# Reshaping a minibinder's interface with SdhE

The target was the FAD assembly factor SdhE from Rhodobacterales: MSEPREIRLKRLRLRAWHRGIKEMDLILGGWADRNLSDATDADLDAFEAVMAEADHDLYQWISGQAEAPSELSAMVDRIGADMRPTLGRGA

The starting design was an 88-residue minibinder: MTNREKFEKLIQILFDYLEENGSKGYNSKIAQKVYDELFEEAEKFDGDYYDFADYMLDKLKENGLAEGGKLHDKIYDIIDELYEEVNQ

This is the structural model for those sequences.
């Protein structure tokens, strides 16, 4: 009926890894590889909306140099948190 | 269309774009070799359209045929538009 989930995940992953700025490839592609398979439909919608924004803007939001639009901020915050190599406690 | 036919069409359209639009894929010997390899892989590839598109983009990057950077917006359009044509 609509786009199969498996196809959607692959389409989004392709765009996440092939942005044209290597830092953005790593940030978005890395997040996709870790998180897309378990994402809710709402998370997929949010991630797709984030990826529709220009990389310059995304980089400023994820790095904290500017505040993301309110409808994107939850996903931007999740991507930013995933970017930090802060986990190692409790392993 | 079969998956093989879809993959072959994607290869043809994308390489046309790269040749016409000044991709730094300047080296026609390398381009022809990769084109032939992709056609051979299309016959046996175990995946769907976007799996093949991702594989193809990795192969182009590995061989210096698609400069990273600004070509990717157009490449997305090609991939998505063809997907809609061959699956609708």
């Amino acid at each position: 009926m609509s786009e199969p989930r498996e196809i959607r995940l692959k389409r989004l992953r392709l765009r996440a890894w092939h942005r044209g700025i290597k830092e953005m490839d790593l940030i978005l592609g890395g997040w996709a590889d870790r998180n897309l398979s378990d994402a809710t439909d709402a998370d997929l919608d949010a991630f797709e909306a984030v990826m529709a924004e220009a990389d310059h803007d995304l980089y400023q939001w994820i790095s904290g140099q500017a505040e993301a639009p309110s409808e994107l901020s939850a996903m931007v915050d999740r991507i930013g948190a995933d970017m930090r190599p802060t986990l190692g406690r409790g392993a | 269309m079969t998956n093989r036919e879809k993959f072959e069409k994607l290869i043809q359209i994308l390489f046309d774009y790269l040749e016409e639009n000044g991709s730094k894929g300047y080296n026609s010997k390398i381009a022809q070799k990769v084109y032939d390899e992709l056609f051979e892989e299309a016959e046996k590839f175990d995946g769907d359209y976007y799996d093949f598109a991702d594989y193809m983009l990795d192969k182009l990057k590995e061989n210096g045929l698609a400069e990273g950077g600004k070509l990717h917006d157009k490449i997305y359009d090609i991939i998505d538009e063809l997907y809609e044509e061959v699956n609708q």

The site centered on a basic helix of SdhE, where Lys10, Arg11, Arg13 and Arg15 lay around the hydrophobic Ile7 and Leu14, with His18 in the loop beyond. The binder approached mainly through helices 3 and 4. Its Asp48 and Asp51 paired with target Lys10, its Asp54 with Arg13 and its Asp80 with Arg15, while its Tyr50, Leu57, His72, Tyr76, Ile79 and Tyr83 supplied most of the packing.

Every structure and outcome here was computed, and none was measured. In each round, a script made substitutions in the best binder so far, called the current lead.

## Round 1: p.His72Pro + p.Tyr76Asp

This pair was predicted to be tolerated, without improving on the starting design, and was not kept. Binder His72 had rested against target His18, whereas the proline met Arg19. Binder Tyr76 had covered target Leu14, Arg15 and His18, but the aspartate retained only packing and a backbone hydrogen bond with Arg15. An acid near this basic surface may have offset the loss of the ring.

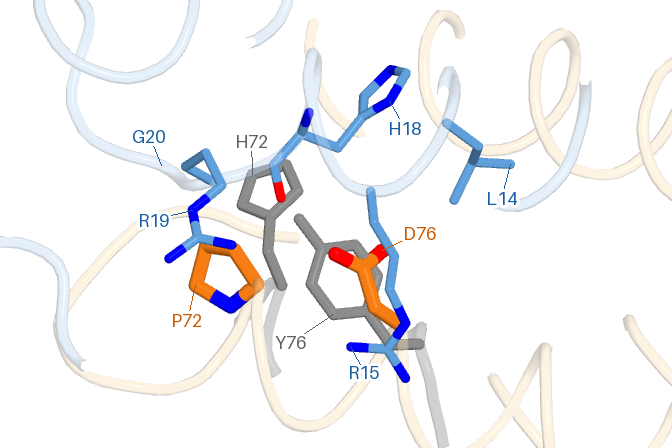
Binder p.His72Pro + p.Tyr76Asp near target Leu14, Arg15, His18 and Arg19, with old side chains gray, new ones orange and target residues blue. Throughout, dashed lines are the polar contacts of just the one model drawn; some don't hold up in repeat predictions, and the text doesn't count them.

## Round 2: p.Asp51Asn + p.Asp58His

These substitutions were computed to be strongly unfavorable. Binder Asp51 had formed a salt bridge with target Lys10, while binder Asp58 only grazed His18. The variant could not be placed reliably on SdhE. Neutralizing a partner of the lysine was a plausible cause, although the histidine could also have contributed.

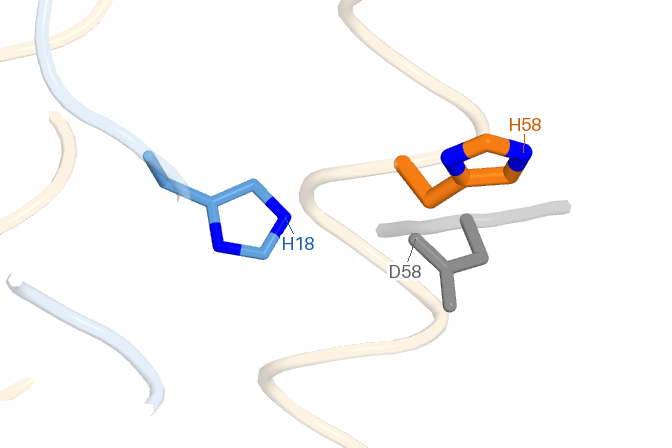
Binder p.Asp58His beside target His18.

## Round 3: p.Asp54Glu + p.Asp58Glu

Lengthening both acids was predicted to be damaging. Binder Glu54 kept the salt bridge to target Arg13 and lay against Leu14, but lost the aspartate's hydrogen bond to His18. Binder Glu58 made no persistent contact. The shorter acid at 54 may have been better spaced to engage arginine and histidine together.

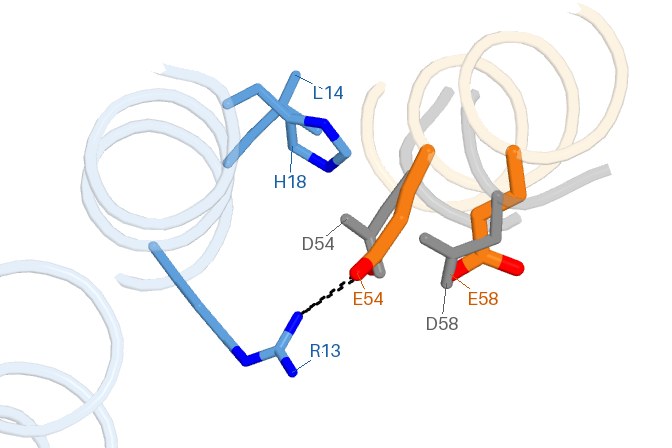
Binder p.Asp54Glu + p.Asp58Glu with target Arg13, Leu14 and His18.

## Round 4: p.Leu57Asp + p.Tyr83Leu

The computed effect was highly unfavorable. Binder Leu57 had leaned on target Leu14 and His18, and binder Tyr83 on Ile7, but no dependable binding mode emerged after the change. Burying a carboxylate against leucine costs hydration, which could explain the result, as could reduced coverage of target Ile7.

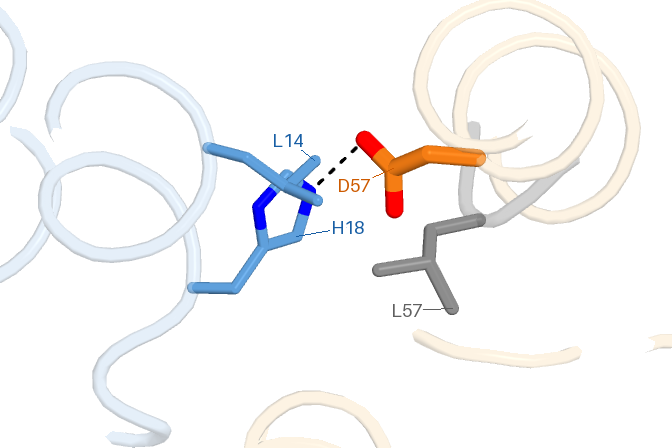
Binder p.Leu57Asp next to target Leu14 and His18.

## Round 5: p.Ala53Gly + p.Ile79Leu

This combination was predicted to be severely damaging. Binder Ile79 had sat against target Leu14, which binder Ala53 just brushed, and the variant's position on SdhE was uncertain. Glycine may have loosened helix 3, or leucine's different branching may have spoiled the fit.

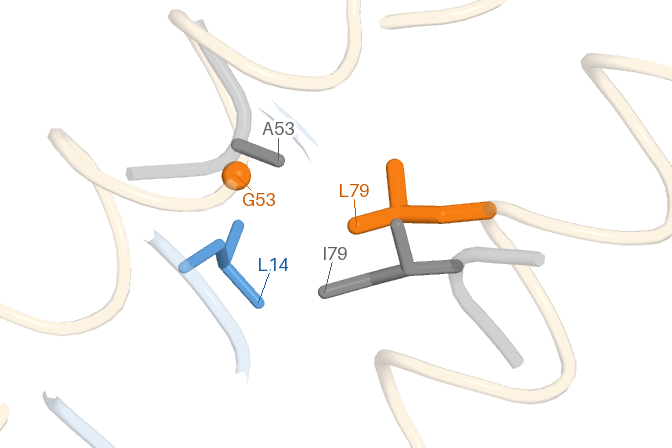
Binder p.Ala53Gly + p.Ile79Leu around target Leu14.

## Round 6: p.Asp48Gln + p.Tyr83Met

Relative to the current lead, this variant was computed to be very unfavorable. Binder Asp48 had reached from a loop to pack and pair with target Lys10, while binder Tyr83 covered Ile7. No trustworthy complex was obtained, leaving both the lost charge and the lost aromatic surface as possible causes.

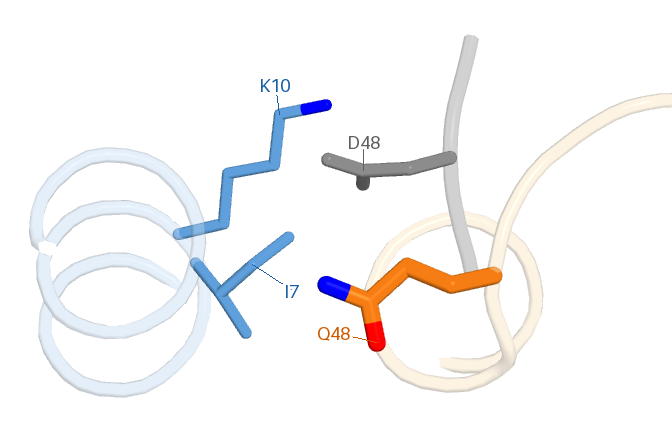
Binder p.Asp48Gln with target Ile7 and Lys10.

## Round 7: p.Tyr50Asn + p.Leu57Asn + p.Ile79Leu

The triple substitution was predicted to be highly damaging. Binder Tyr50 had stretched across target Ile7, Lys10 and Arg11, and binder Leu57 and Ile79 had flanked Leu14. The variant had no well-defined placement. Small, polar asparagines were probably poor replacements for that nonpolar surface, though p.Ile79Leu also remained suspect.

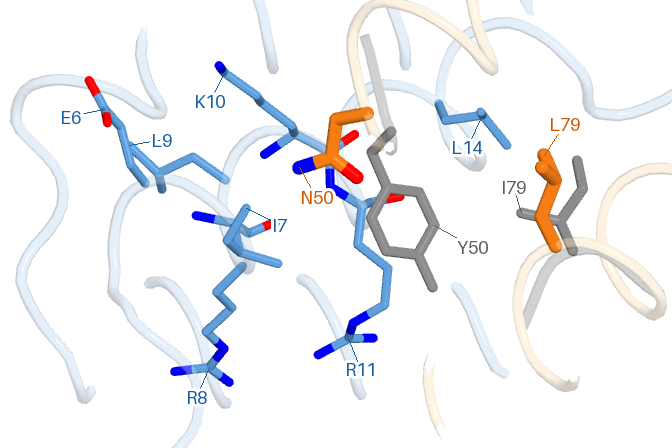
Binder p.Tyr50Asn + p.Ile79Leu, superposed on the earlier design's pose, near target Ile7, Lys10, Arg11 and Leu14.

## Round 8: p.Tyr50Ser + p.Asp51Trp

Changing these neighbors was computed to be strongly unfavorable. Both original binder residues had engaged target Lys10, Tyr50 by packing and Asp51 by charge, and their replacements yielded no reliable complex. Serine presumably covered too little surface, while tryptophan put bulk where a carboxylate had been.

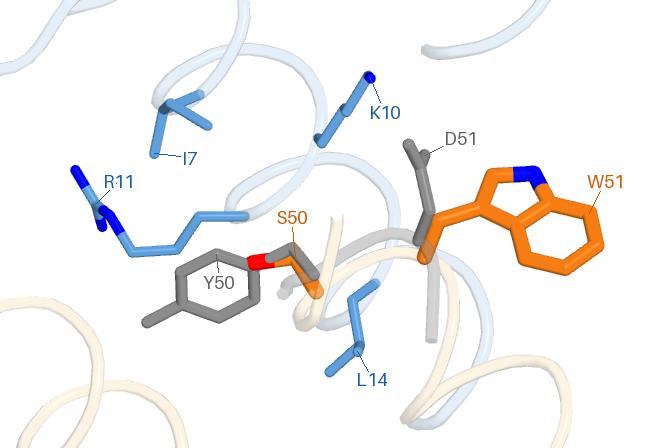
Binder p.Tyr50Ser + p.Asp51Trp, overlaid on the earlier design's pose, with target Ile7, Lys10, Arg11 and Leu14.

## Round 9: p.Gly69Pro + p.Asp80Glu

This pair was predicted to be highly advantageous and became the current lead. Binder Gly69 had only skimmed target Arg19, whereas Pro69 packed against Ile21. Binder Asp80 had paired with target Arg15, but Glu80 lay along Arg11 and formed a salt bridge there, despite approaching the like charge of target Glu48.

Elsewhere, binder Ala53 settled against target Leu14, and binder Lys61 gained a hydrogen bond to His18. Binder Tyr76 exchanged its hydrogen bond to the target His18 backbone for one to Arg11. Proline may have stiffened the start of helix 4 while glutamate added reach, but neither was tested alone.

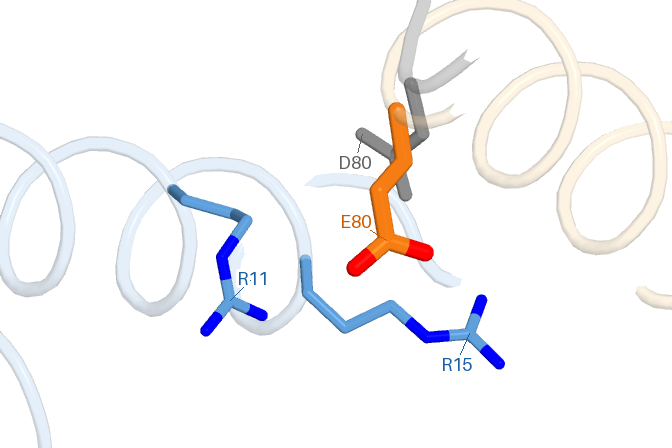
Binder p.Asp80Glu with target Arg11 and Arg15.

## Round 10: p.Glu19Ala + p.Asp58Asn

The computed effect was neutral, so the current lead stayed. Binder position 19, in helix 1, had no lasting target contact with either side chain. Binder Asn58 grazed target His18 much as the aspartate had, suggesting that neither charge mattered greatly.

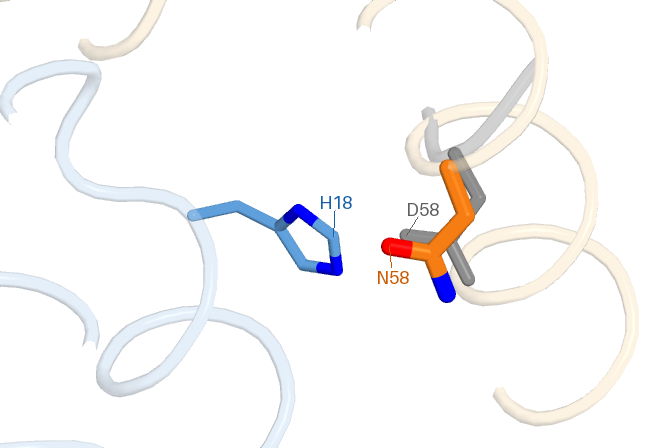
Binder p.Asp58Asn beside target His18.

## Round 11: p.Tyr76Phe + p.Glu80Lys

Together, these were predicted to be severely damaging. Binder Tyr76 had hydrogen-bonded to target Arg11, and binder Glu80 had paired with the same arginine. The variant could not be positioned with confidence. Removing the hydroxyl and reversing the charge probably dismantled that arrangement, though their shares could not be separated.

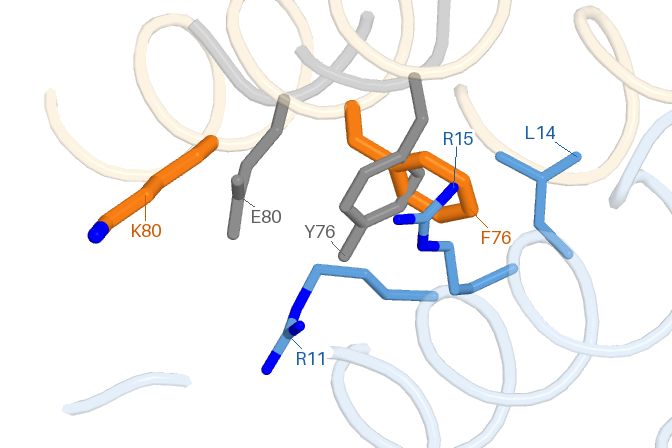
Binder p.Tyr76Phe + p.Glu80Lys, superposed on the earlier design's pose, with target Arg11, Leu14 and Arg15.

## Round 12: p.Asp73Glu + p.Tyr83Leu

This variant was computed to be very unfavorable. Binder Asp73 had supplied a salt bridge to target Arg15, and binder Tyr83 had covered Ile7. As with the earlier replacements of Tyr83, no convincing complex remained. That pattern suggested a need for the ring, although another substitution had always accompanied its loss.

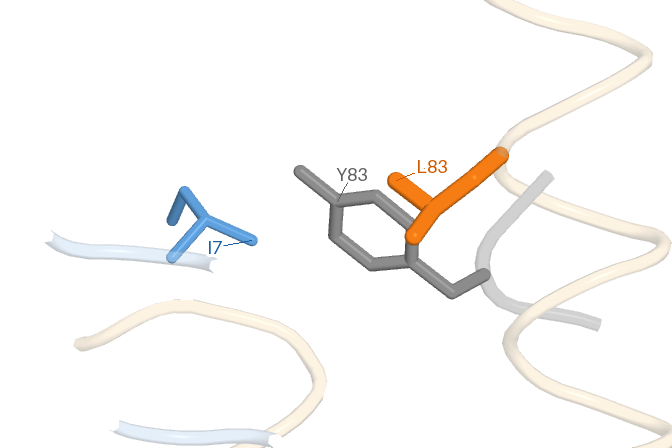
Binder p.Tyr83Leu next to target Ile7.

## Round 13: p.Asp51Glu + p.Gly68Ala

These substitutions were predicted to be strongly damaging. Binder Glu51 preserved the salt bridge to target Lys10 but lost the packing. Binder Ala68 gave up glycine's light contact with target Arg19 and Gly20, and binder Tyr76 shifted from Arg11 and Leu14 toward His18. A longer acid or a less accommodating loop may have tilted the interface.

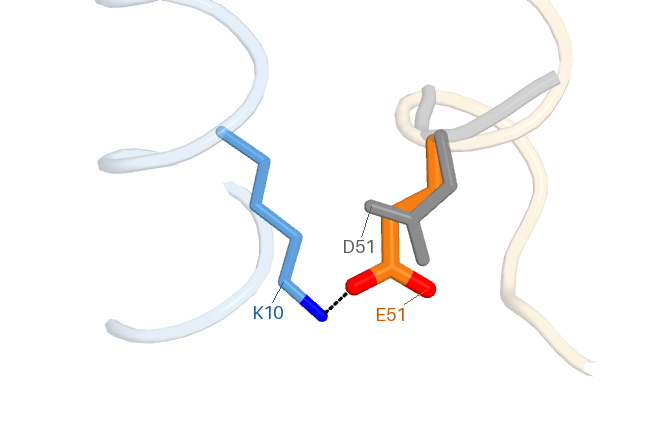
Binder p.Asp51Glu beside target Lys10.

## Round 14: p.Asp54Arg + p.Pro69Tyr

The result was computed to be highly unfavorable. Binder Arg54 still touched target Leu14 but lost the salt bridge to Arg13 and the hydrogen bond to His18. Binder Tyr69 lacked proline's packing against target Ile21, merely brushing Arg19 and Asp55.

Binder His72 and Tyr76 gained hydrogen bonds to the target His18 backbone, but Tyr76 released target Arg11, and binder Lys61 lost its bond to His18. Repulsion from target Arg13 and the loss of proline's fit were both plausible causes.

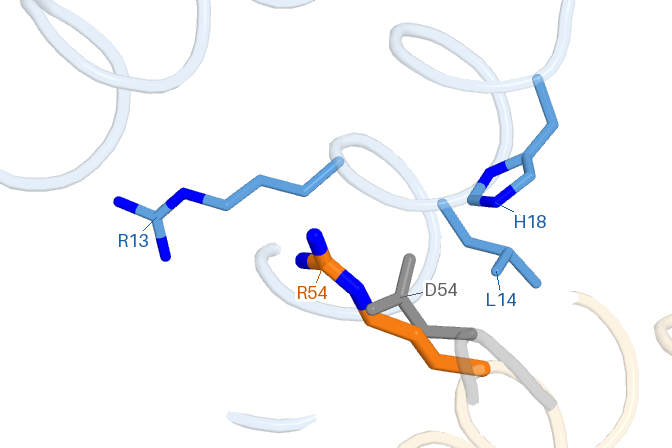
Binder p.Asp54Arg with target Arg13, Leu14 and His18.

## Round 15: p.Asp58His + p.Tyr76Val

This combination was predicted to be very damaging. Binder Asp58 had scarcely reached target His18, whereas binder Tyr76 had engaged Arg11, Leu14 and Arg15. The new contacts could not be established. Valine lacked tyrosine's reach and hydroxyl, which may have mattered more than in round 1 now that the bond to target Arg11 existed. However, p.Asp58His had also accompanied the loss in round 2.

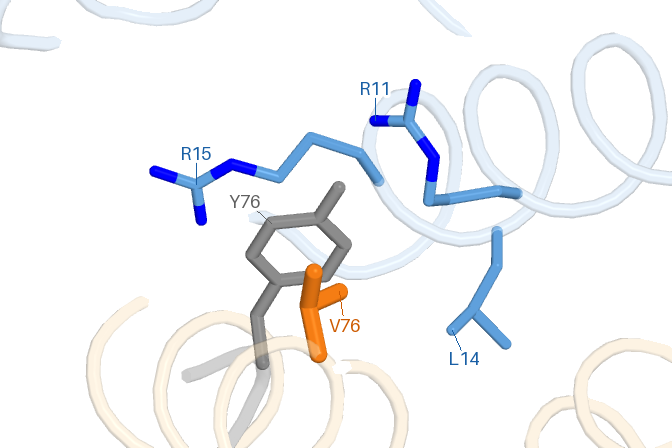
Binder p.Tyr76Val, overlaid on the earlier design's pose, with target Arg11, Leu14 and Arg15.

## Round 16: p.Tyr26Met + p.Tyr35Lys + p.Asp58Asn

This set was computed to be favorable and was carried forward as the current lead. Binder positions 26, in a loop, and 35, in helix 2, had no stable target contact before or after, and position 58 still only grazed target His18.

Elsewhere, binder Gly68 gained a backbone-to-backbone hydrogen bond with target Gly20, and binder His72 gained a bond to the His18 backbone. Binder Lys61 lost its bond to that histidine. The substituted residues' own contacts did not explain the gain. Since p.Asp58Asn had been part of a neutral pair, an indirect effect of replacing the tyrosines was possible.

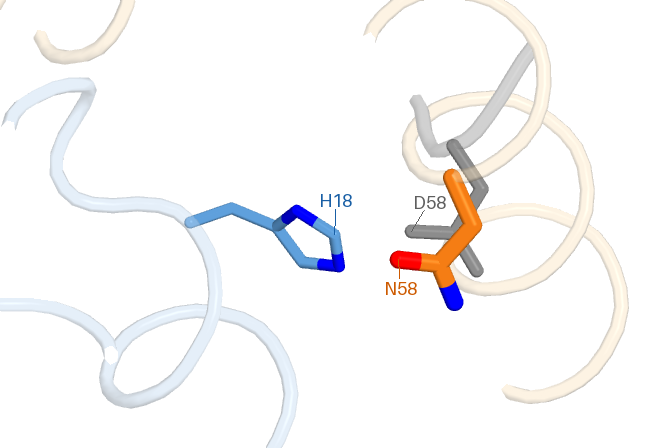
Binder p.Asp58Asn near target His18.

## Round 17: p.His72Met + p.Tyr76Leu

Replacing both rings was predicted to be severely damaging. Binder His72 had lain along target His18, Arg19 and Gly20, whereas methionine met Leu14, Arg15 and His18 and made no hydrogen bond to the backbone. Binder Leu76 still packed against target Arg11 and Arg15 but lost the hydrogen bond to Arg11.

Binder Tyr50 and Asp51 also lost packing against target Leu14 and Lys10, respectively. Binder Glu67 approached the like charge of target Asp25, although binder Asp48 moved away from target Glu6. Nonpolar contact apparently could not replace the polar anchors in this pose.

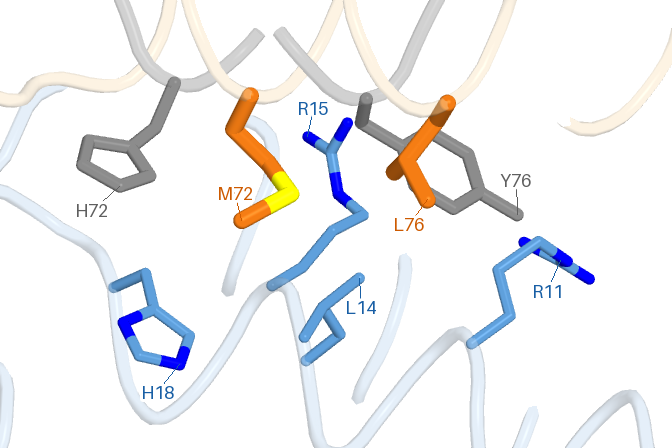
Binder p.His72Met + p.Tyr76Leu, with the old binder superposed on the new pose, near target Arg11, Leu14, Arg15 and His18.

## The final design

The best design overall came from round 16: MTNREKFEKLIQILFDYLEENGSKGMNSKIAQKVKDELFEEAEKFDGDYYDFADYMLNKLKENGLAEGPKLHDKIYDIIEELYEEVNQ

It carried p.Tyr26Met + p.Tyr35Lys + p.Asp58Asn + p.Gly69Pro + p.Asp80Glu and was computed to be far more favorable than the start, with a confidently modelled interface.

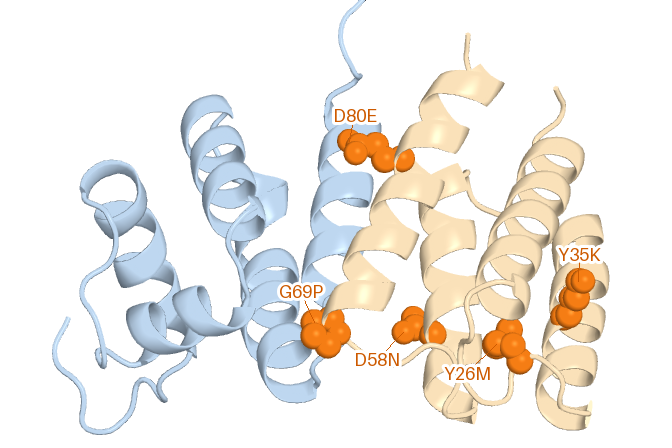
The whole final complex, with the target pale blue, the binder pale orange and side chains that differ from the start as orange spheres.

## What SdhE wants from a binder

Because substitutions always came in groups, preferences at single positions remained inferences. The predictions favored a nonpolar strip over target Ile7 and Leu14, built from aromatic Tyr50 and Tyr83, small Ala53 and branched Ile79 on the binder, with its Leu57 against target His18.

Around that strip they favored acids of suitable length: binder Asp48 and Asp51 for target Lys10, Asp54 for target Arg13 and His18, Asp73 for target Arg15, and the longer Glu80 for target Arg11. Binder Tyr76 offered that last arginine both packing and a hydrogen bond.

Along the target loop from His18 to Ile21, the favored binder used the backbone of Gly68, the compact ring of Pro69 and the hydrogen-bonding His72. Its Lys61 supplied a positive charge for target Asp25 and a hydrogen bond to the target Trp17 backbone.

The predictions argued against positive charges facing the target's arginines, small polar residues in the nonpolar strip, and purely hydrophobic replacements at binder positions 72 and 76. They also favored preserving side-chain shape, since variants with glutamate at binder position 51 or 54 fared worse even with the salt bridge intact.